Student: Which sequences are we starting with?

The target, a bacterial VOC family protein: MAHKICHIEIVSHDLEGTKDFYSKVFNWQCNDLMPNYGGWVPAEGELGGGFRVEEKTPELQRTLIYIHVDNIDEMLGTITANGGTQVMPKTKISDEHGSFALFLDPSGTCVGIWSQE

The starting design, a 93-residue minibinder: GKEPIPERMEFKWTDSKGNDWTIVNNLTTVEPSKDVPDVEYALYKATISRNGKVVKTLTAAGLRYPSRDENGEPRYKFRLNYFAFYLFLSKQQ

Structure prediction before any mutation:
């Protein structure tokens, strides 16, 4: 079975403007979650995501995805055997919210993985 | 220059239902990334309170990494990762 995306983070430079754009263009439900971070879900979507507020820079801003895996340490091993590079090791969030890690793919794109375990 | 890794970060806000929220992040660990040069990860003990009562403790993370300033000059940036906060807060409405 293919591993599913479990979170998508879109960079914003103007949270109110970003919420307005995605609500009007794509009919997403958008809300505030905490300072500098908003939430979104498609009207019927199970998968939600976040808007991360950052200062605008001349560099291309990047979307961050998180991929659900069964075992983070096994997947980090598979990633590194296949040309990826570990950025941050398995880090437990809490007993309730599982763990995550960050890696670079062979092109240097940062991606997250998450597991309940 | 390097943007400092904060020892403490606090977020305070009131949600649409009138609840007052506080997140206090206290730095616990700073480590270099083992395999990515010039990247450090920082771990925080995050304590989340609702209306003055602690309701959750989480580990949050951040990265300090090479980047450029608005003039294209090299500088290191620090970036807090919000994923842990999202996992808890999104279920609180």
């Amino acid at each position: 079975m293919a591993h599913k995306i479990c979170h998508i983070e879109i960079v914003s430079h103007d949270l109110e403007g970003t919420k307005d754009f995605y609500s009007k263009v794509f009919n997403w439900q958008c809300n505030d979650l905490m300072p500098n971070y908003g939430g979104w879900v498609p009207a019927e979507g199970e998968l939600g995501g976040g808007f991360r507020v950052e200062e605008k820079t001349p560099e291309l801003q990047r979307t961050l995805i998180y991929i659900h895996v069964d075992n983070i340490d096994e997947m980090l091993g598979t990633i590194t055997a296949n040309g990826g590079t570990q950025v941050m090791p398995k880090t437990k969030i809490s007993d309730e919210h599982g763990s995550f890690a960050l890696f670079l793919d062979p092109s240097g794109t940062c991606v997250g993985i998450w597991s309940q375990e | 220059g390097k943007e400092p890794i904060p020892e403490r970060m606090e977020f305070k806000w009131t949600d649409s239902k009138g609840n007052d929220w506080t997140i206090v992040n206290n730095l616990t660990t700073v480590e270099p990334s083992k395999d990515v040069p010039d990247v450090e990860y920082a771990l925080y003990k995050a304590t989340i309170s609702r209306n003055g009562k602690v309701v959750k403790t989480l580990t949050a993370a951040g990265l300090r990494y090479p980047s450029r300033d608005e003039n294209g000059e090299p500088r290191y940036k620090f970036r807090l990762n919000y994923f842990a906060f999202y996992l808890f807060l999104s279920k609180q409405q």

Where do they meet?

Tutor: Mostly on the target's strands. The binder's helix lies against target residues including H7, M34, Y37, Y66 and F100. Binder strands and a loop follow the target from T85 to I93, while another binder strand passes target R52 and E54. Every structure and binding outcome here comes from a prediction model, not from measurement. Each candidate mutates the best binder so far, which we call the reference.

Student: Take A84I/F85I. In the binder's helix, A84 rests on target I93 and F85 on target M34. What happens?

Tutor: The pair is predicted to impair binding. The model cannot place this candidate confidently, so its contacts are unknown. Isoleucine might crowd a space that fits alanine, or suit the helix less well, but either mutation could be responsible.

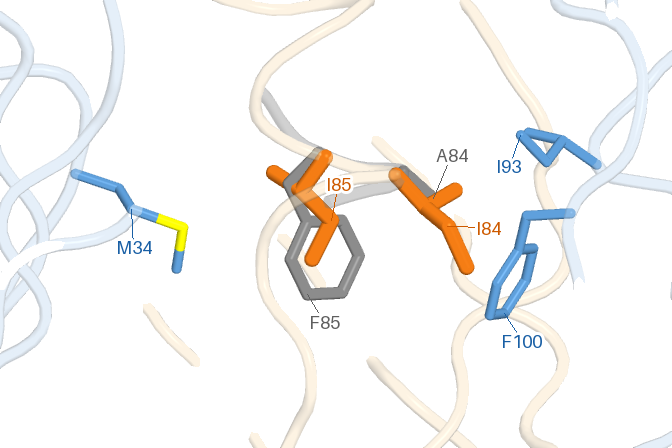
A84I/F85I near target M34, I93 and F100, with old side chains in gray, new ones in orange and target residues in blue. Dashes in these pictures mark polar contacts in a single prediction; only those that persist from model to model count as bonds in the text.

Student: What about V39I/L43V? V39, in a loop, grazes target V87, and L43, on a strand, lies against target T91.

Tutor: It ranks about level with the reference. I39 reaches target V87, while the shorter V43 has no lasting contact. Binder V36 also loses target V87 and L104, so the changes may cancel.

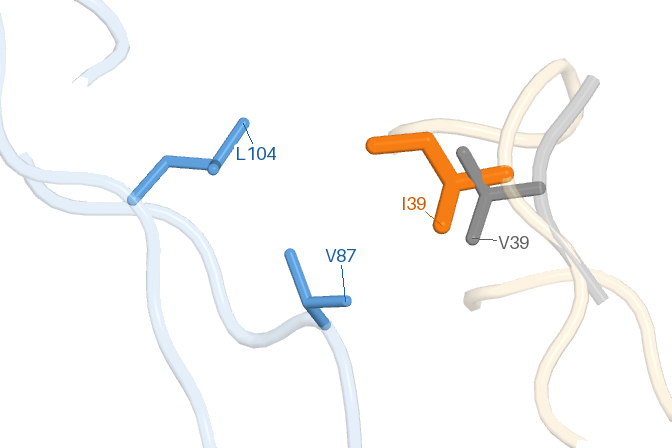
V39I beside target V87 and L104.

Student: I23V/L58M alters two strand residues, which touch target M34 and I93 respectively. How does it fare?

Tutor: Predicted binding is essentially unchanged. V23 only brushes target M34, and M58 still covers target I93. Both positions seem to allow some variation among hydrophobic side chains.

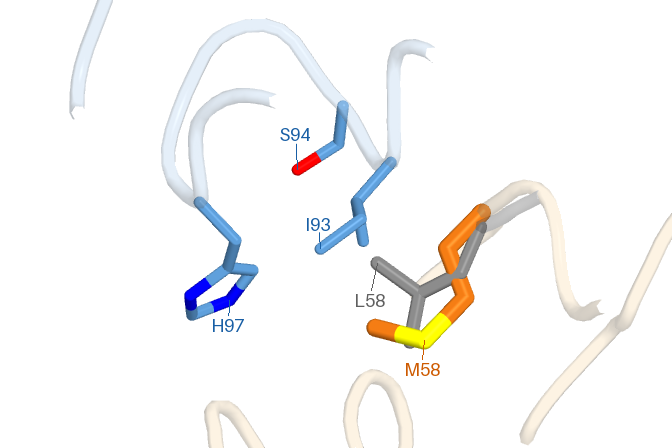
L58M with target I93, S94 and H97.

Student: And Y41D/S90D? The strand residue Y41 lies over target M88 and P89, and S90, in the helix, skims target L33.

Tutor: That is a large predicted loss, with no reliable placement of the binder. Aspartate is short, charged and costly to shield from water, so it is probably a poor substitute for a ring covering a nonpolar patch. D90 may contribute too.

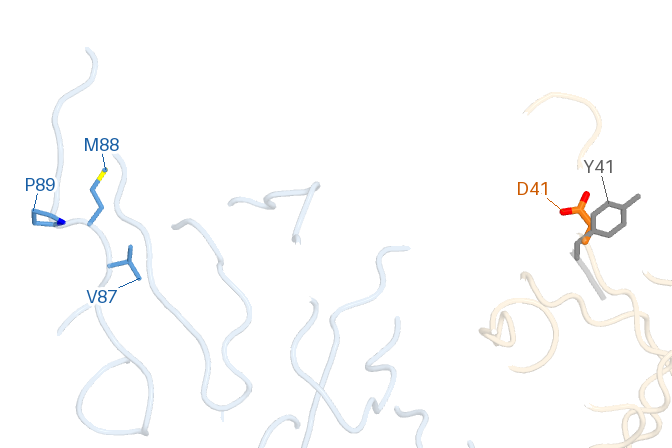
Y41D near target V87, M88 and P89.

Student: S33V/V36I changes a binder loop. S33 hydrogen-bonds to the backbone of target Q86 and V87, and V36 contacts target T85, V87 and L104.

Tutor: The ranking hardly moves. V33 rests against target V87, and I36 keeps target T85 and L104. Nonpolar contact may make up for the lost hydrogen bonds.

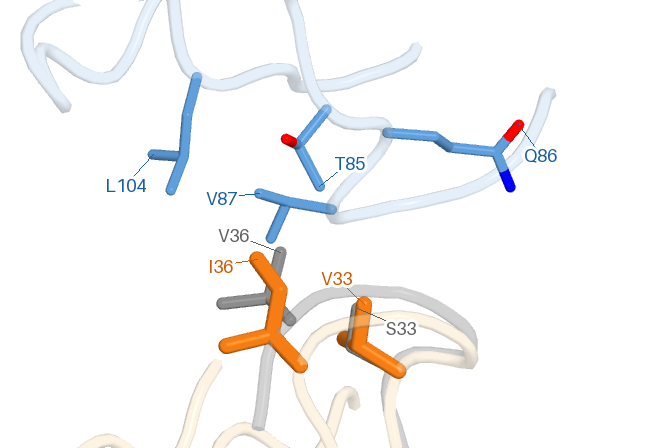
S33V/V36I alongside target T85, Q86, V87 and L104.

Student: S33M/S90M replaces that same hydrogen-bonding serine, plus the one near target L33. What does methionine do?

Tutor: It makes no appreciable difference to predicted binding. M33 stretches along target Q86 through P89, but binder V36 loses target V87 and L104, perhaps offsetting that. M90 remains at the fringe.

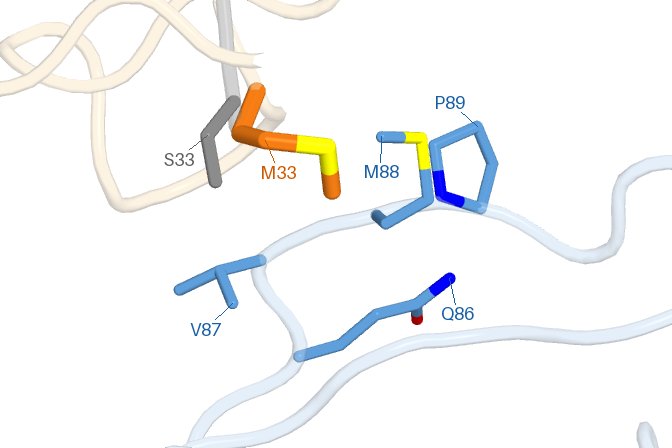
S33M beside target Q86, V87, M88 and P89.

Student: How about V36N/S67V? V36 sits on target T85, V87 and L104, and S67, on a strand, hydrogen-bonds to target E59.

Tutor: This is a better predicted binder, and it becomes the reference. Yet N36 only grazes its patch, and V67 has no stable target contact. Elsewhere, binder T59 meets target I93, binder L63 meets target M88, and binder R79 forms a salt bridge with target E9. Valine's preference for strands might help the binder settle, though neither mutation is tested alone.

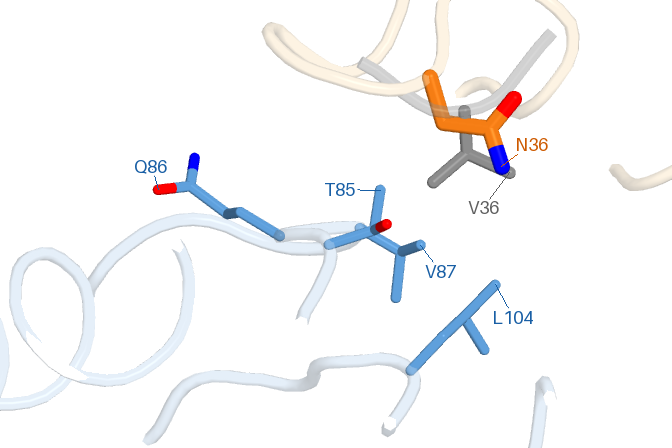
V36N with target T85, Q86, V87 and L104.

Student: T59Q/G62A is on that same strand. T59 hydrogen-bonds to the backbone of target K92, and pairs backbone to backbone with target I93 while also resting against it. G62 is just within reach of target M88.

Tutor: The model sees neither gain nor loss. Q59 retains those bonds and adds contact with target T91, while A62 stays marginal. Backbone pairing needs no particular side chain, which may explain the tolerance.

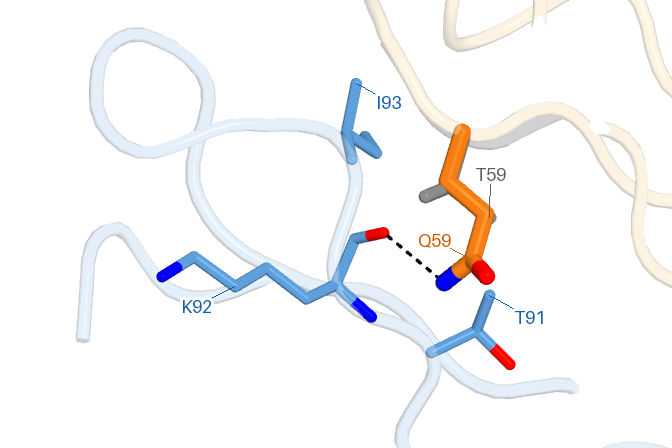
T59Q next to target T91, K92 and I93.

Student: Then F11Y/T59N? F11, on the binder's first strand, covers target M34 and P35, and T59 has those links to target K92 and I93.

Tutor: It ranks much the same. Both new residues keep their predecessors' contacts. Tyrosine preserves the ring, and asparagine again suggests that the backbone does much of the work at 59.

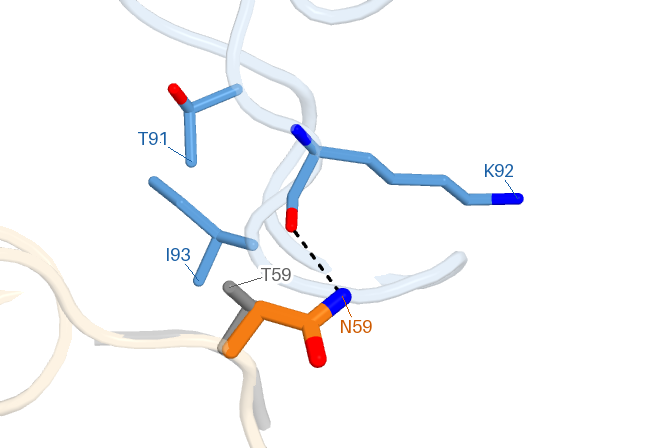
T59N against target T91, K92 and I93.

Student: In K56R/F88L, the strand lysine has a salt bridge to target E96, and the helix phenylalanine now only skims target H97.

Tutor: Predicted binding holds steady. R56 keeps the bridge and L88 leans on target H97. Either positive side chain seems to serve at 56, and the ring at 88 appears dispensable.

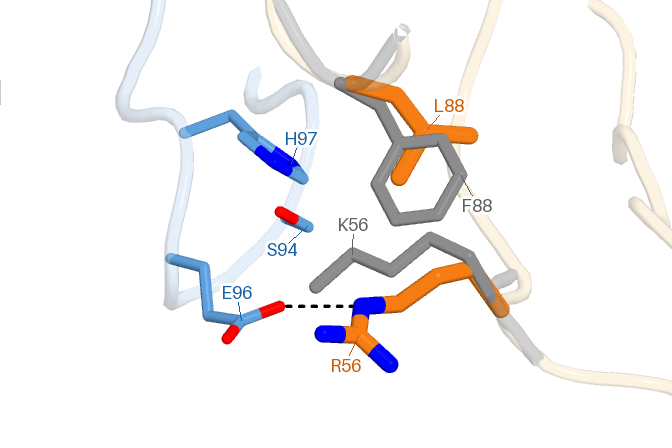
K56R/F88L near target S94, E96 and H97.

Student: What of N36I/Y65M? N36 lightly touches target T85, Q86, V87 and L104, and Y65, on a strand, has no persistent target contact.

Tutor: A predicted gain, so both mutations carry forward. I36 settles onto target T85, V87 and L104, while M65 makes no regular contact. Restoring nonpolar contact is a plausible reason, but asparagine arrived in a gain too, so M65 may matter. The three contacts gained elsewhere with V36N/S67V disappear, suggesting they are not essential.

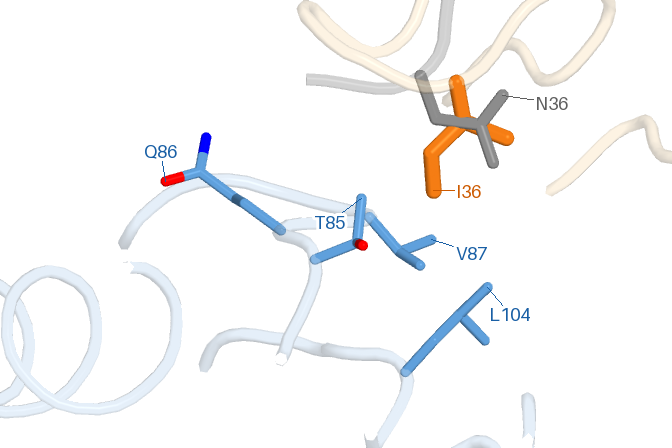
N36I by target T85, Q86, V87 and L104.

Student: F83S/F85M is in the helix. F83 nestles among target H7, Y66, I93, F100 and W114, and F85 lies on target M34.

Tutor: By the model, it is far less likely to bind. S83 hydrogen-bonds to target E9 and Y66 but loses the rest of the pocket, whereas M85 keeps target M34. The likeliest cause is an emptied, largely aromatic pocket, for which the new hydrogen bonds cannot compensate.

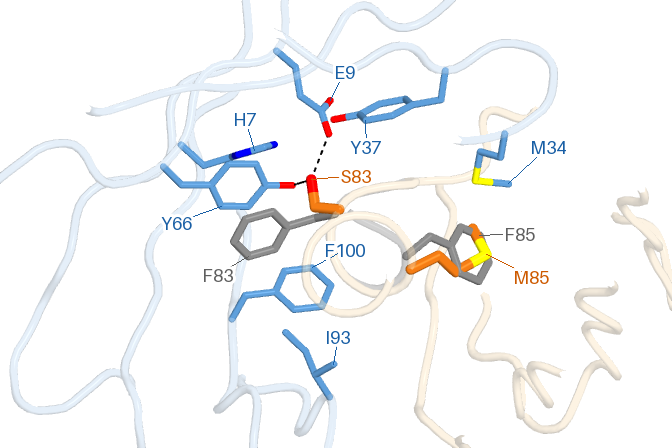
F83S/F85M among target H7, E9, M34, Y37, Y66, I93 and F100.

Student: E3D/Y76L changes a loop residue and a strand residue, neither in regular contact with the target. What is the result?

Tutor: It ranks better and is the new reference. Neither new residue engages the target, though binder R79 now touches target L60. The contacts offer little explanation, and an effect on the binder's own fold is only a guess.

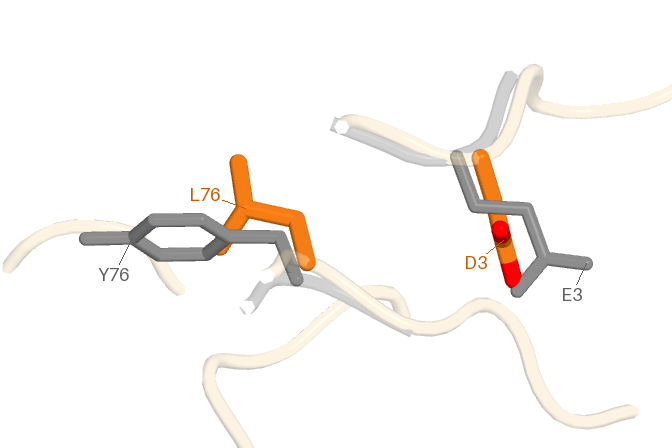
E3D/Y76L, with no target residue near enough to draw.

Student: And L43M/L89D? L43 contacts target T91, and L89, in the helix, rests on target M34.

Tutor: That is a much poorer predicted binder. M43 keeps target T91 and adds M88, while D89 lies against target L33 instead of M34. Since L43V was tolerated in an earlier pair, I suspect D89, which puts a charge against a greasy surface.

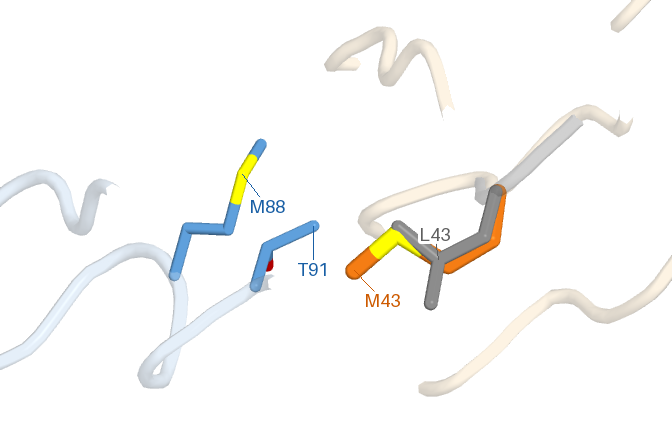
L43M with target M88 and T91.

Student: Consider S33D/S90K. S33 touches target V87 and hydrogen-bonds to its backbone, and S90 is at the edge of target L33.

Tutor: The prediction stays about even. D33 only brushes target Q86 and V87, and K90 remains peripheral. These charges can probably stay in water. Position 90 has now accepted methionine and lysine, pointing toward Y41D in that earlier loss, although D90 is not cleared.

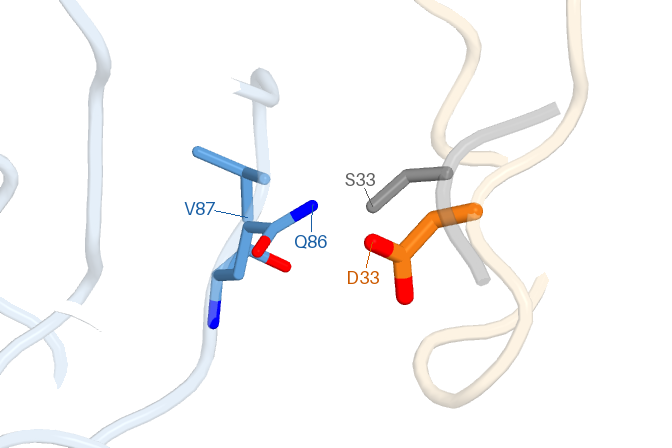
S33D near target Q86 and V87.

Student: What happens with R79N/F83Y? The strand residue R79 lies against target E54 and L60, close to the like charge of target R52. F83 occupies the pocket formed by target H7, Y66, I93, F100 and W114.

Tutor: It is predicted to impair binding. N79 scarcely reaches target E54, and Y83 keeps the pocket contacts except I93. The hydroxyl may be awkward to bury, or arginine's reach and charge may be missed. The lost I93 contact is unlikely to be the whole story, as S33D/S90K lost it too.

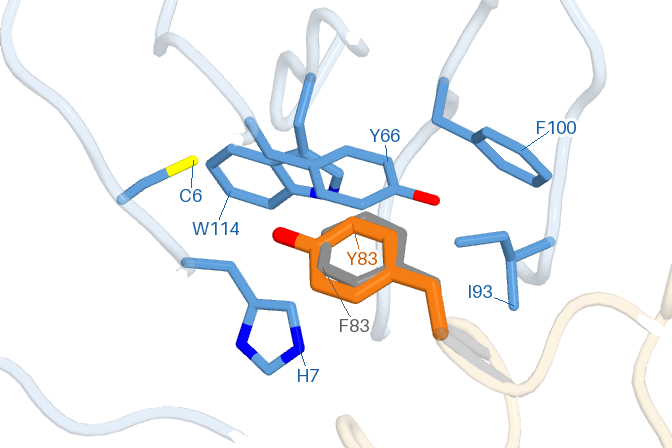
F83Y amid target C6, H7, Y66, I93, F100 and W114.

Student: E73K/K77Y is on the same strand as R79. E73 has no lasting target contact, and K77 grazes target E54 and E55.

Tutor: The pair is predicted to improve binding, and both mutations are kept. Y77 hydrogen-bonds to target E54 and lies against E54, E55 and L60. Binder V67 also gains target L60, and binder R79 bonds to the backbone of target Q61. Tyrosine's broad ring and hydroxyl seem well suited to this mixed polar and nonpolar loop. K73 makes no steady contact, but its charge could complement the nearby target glutamates.

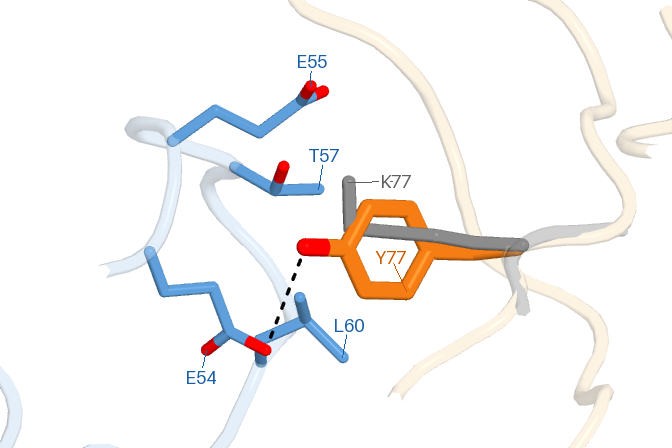
K77Y beside target E54, E55, T57 and L60.

Student: Which design comes out best overall?

Tutor: That one. It ranks far better than the start, with a confidently predicted interface, and carries E3D/V36I/Y65M/S67V/E73K/Y76L/K77Y.

Its sequence: GKDPIPERMEFKWTDSKGNDWTIVNNLTTVEPSKDIPDVEYALYKATISRNGKVVKTLTAAGLRMPVRDENGKPRLYFRLNYFAFYLFLSKQQ

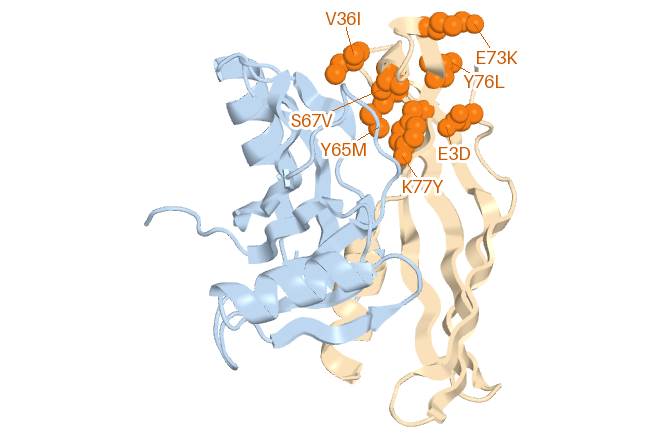
The whole final complex, with the target in pale blue, the binder in pale orange and side chains that differ from the start as orange spheres.

Student: So what does this target want from a binder?

Tutor: The mutations came in pairs, so single-position preferences are inferences. The predictions favor phenylalanine at binder 83, in the pocket of target H7, Y66, I93, F100 and W114. They favor nonpolar cover for target M34, supplied by binder F11, W13, Y82, F85 and L89, and retaining Y41 over target M88 and P89. Binder 59 pairs its backbone with target I93 and accepts several side chains.

Around the edges, the best design has isoleucine at 36 against target T85 and L104, a positive residue at 56 for target E96, and Y77 and R79 at target E54. Binder 33 and 90 look permissive.

The predictions argue against aspartate at binder 41 or 89, a small or more polar residue at 83, and the combinations A84I/F85I and R79N/F83Y.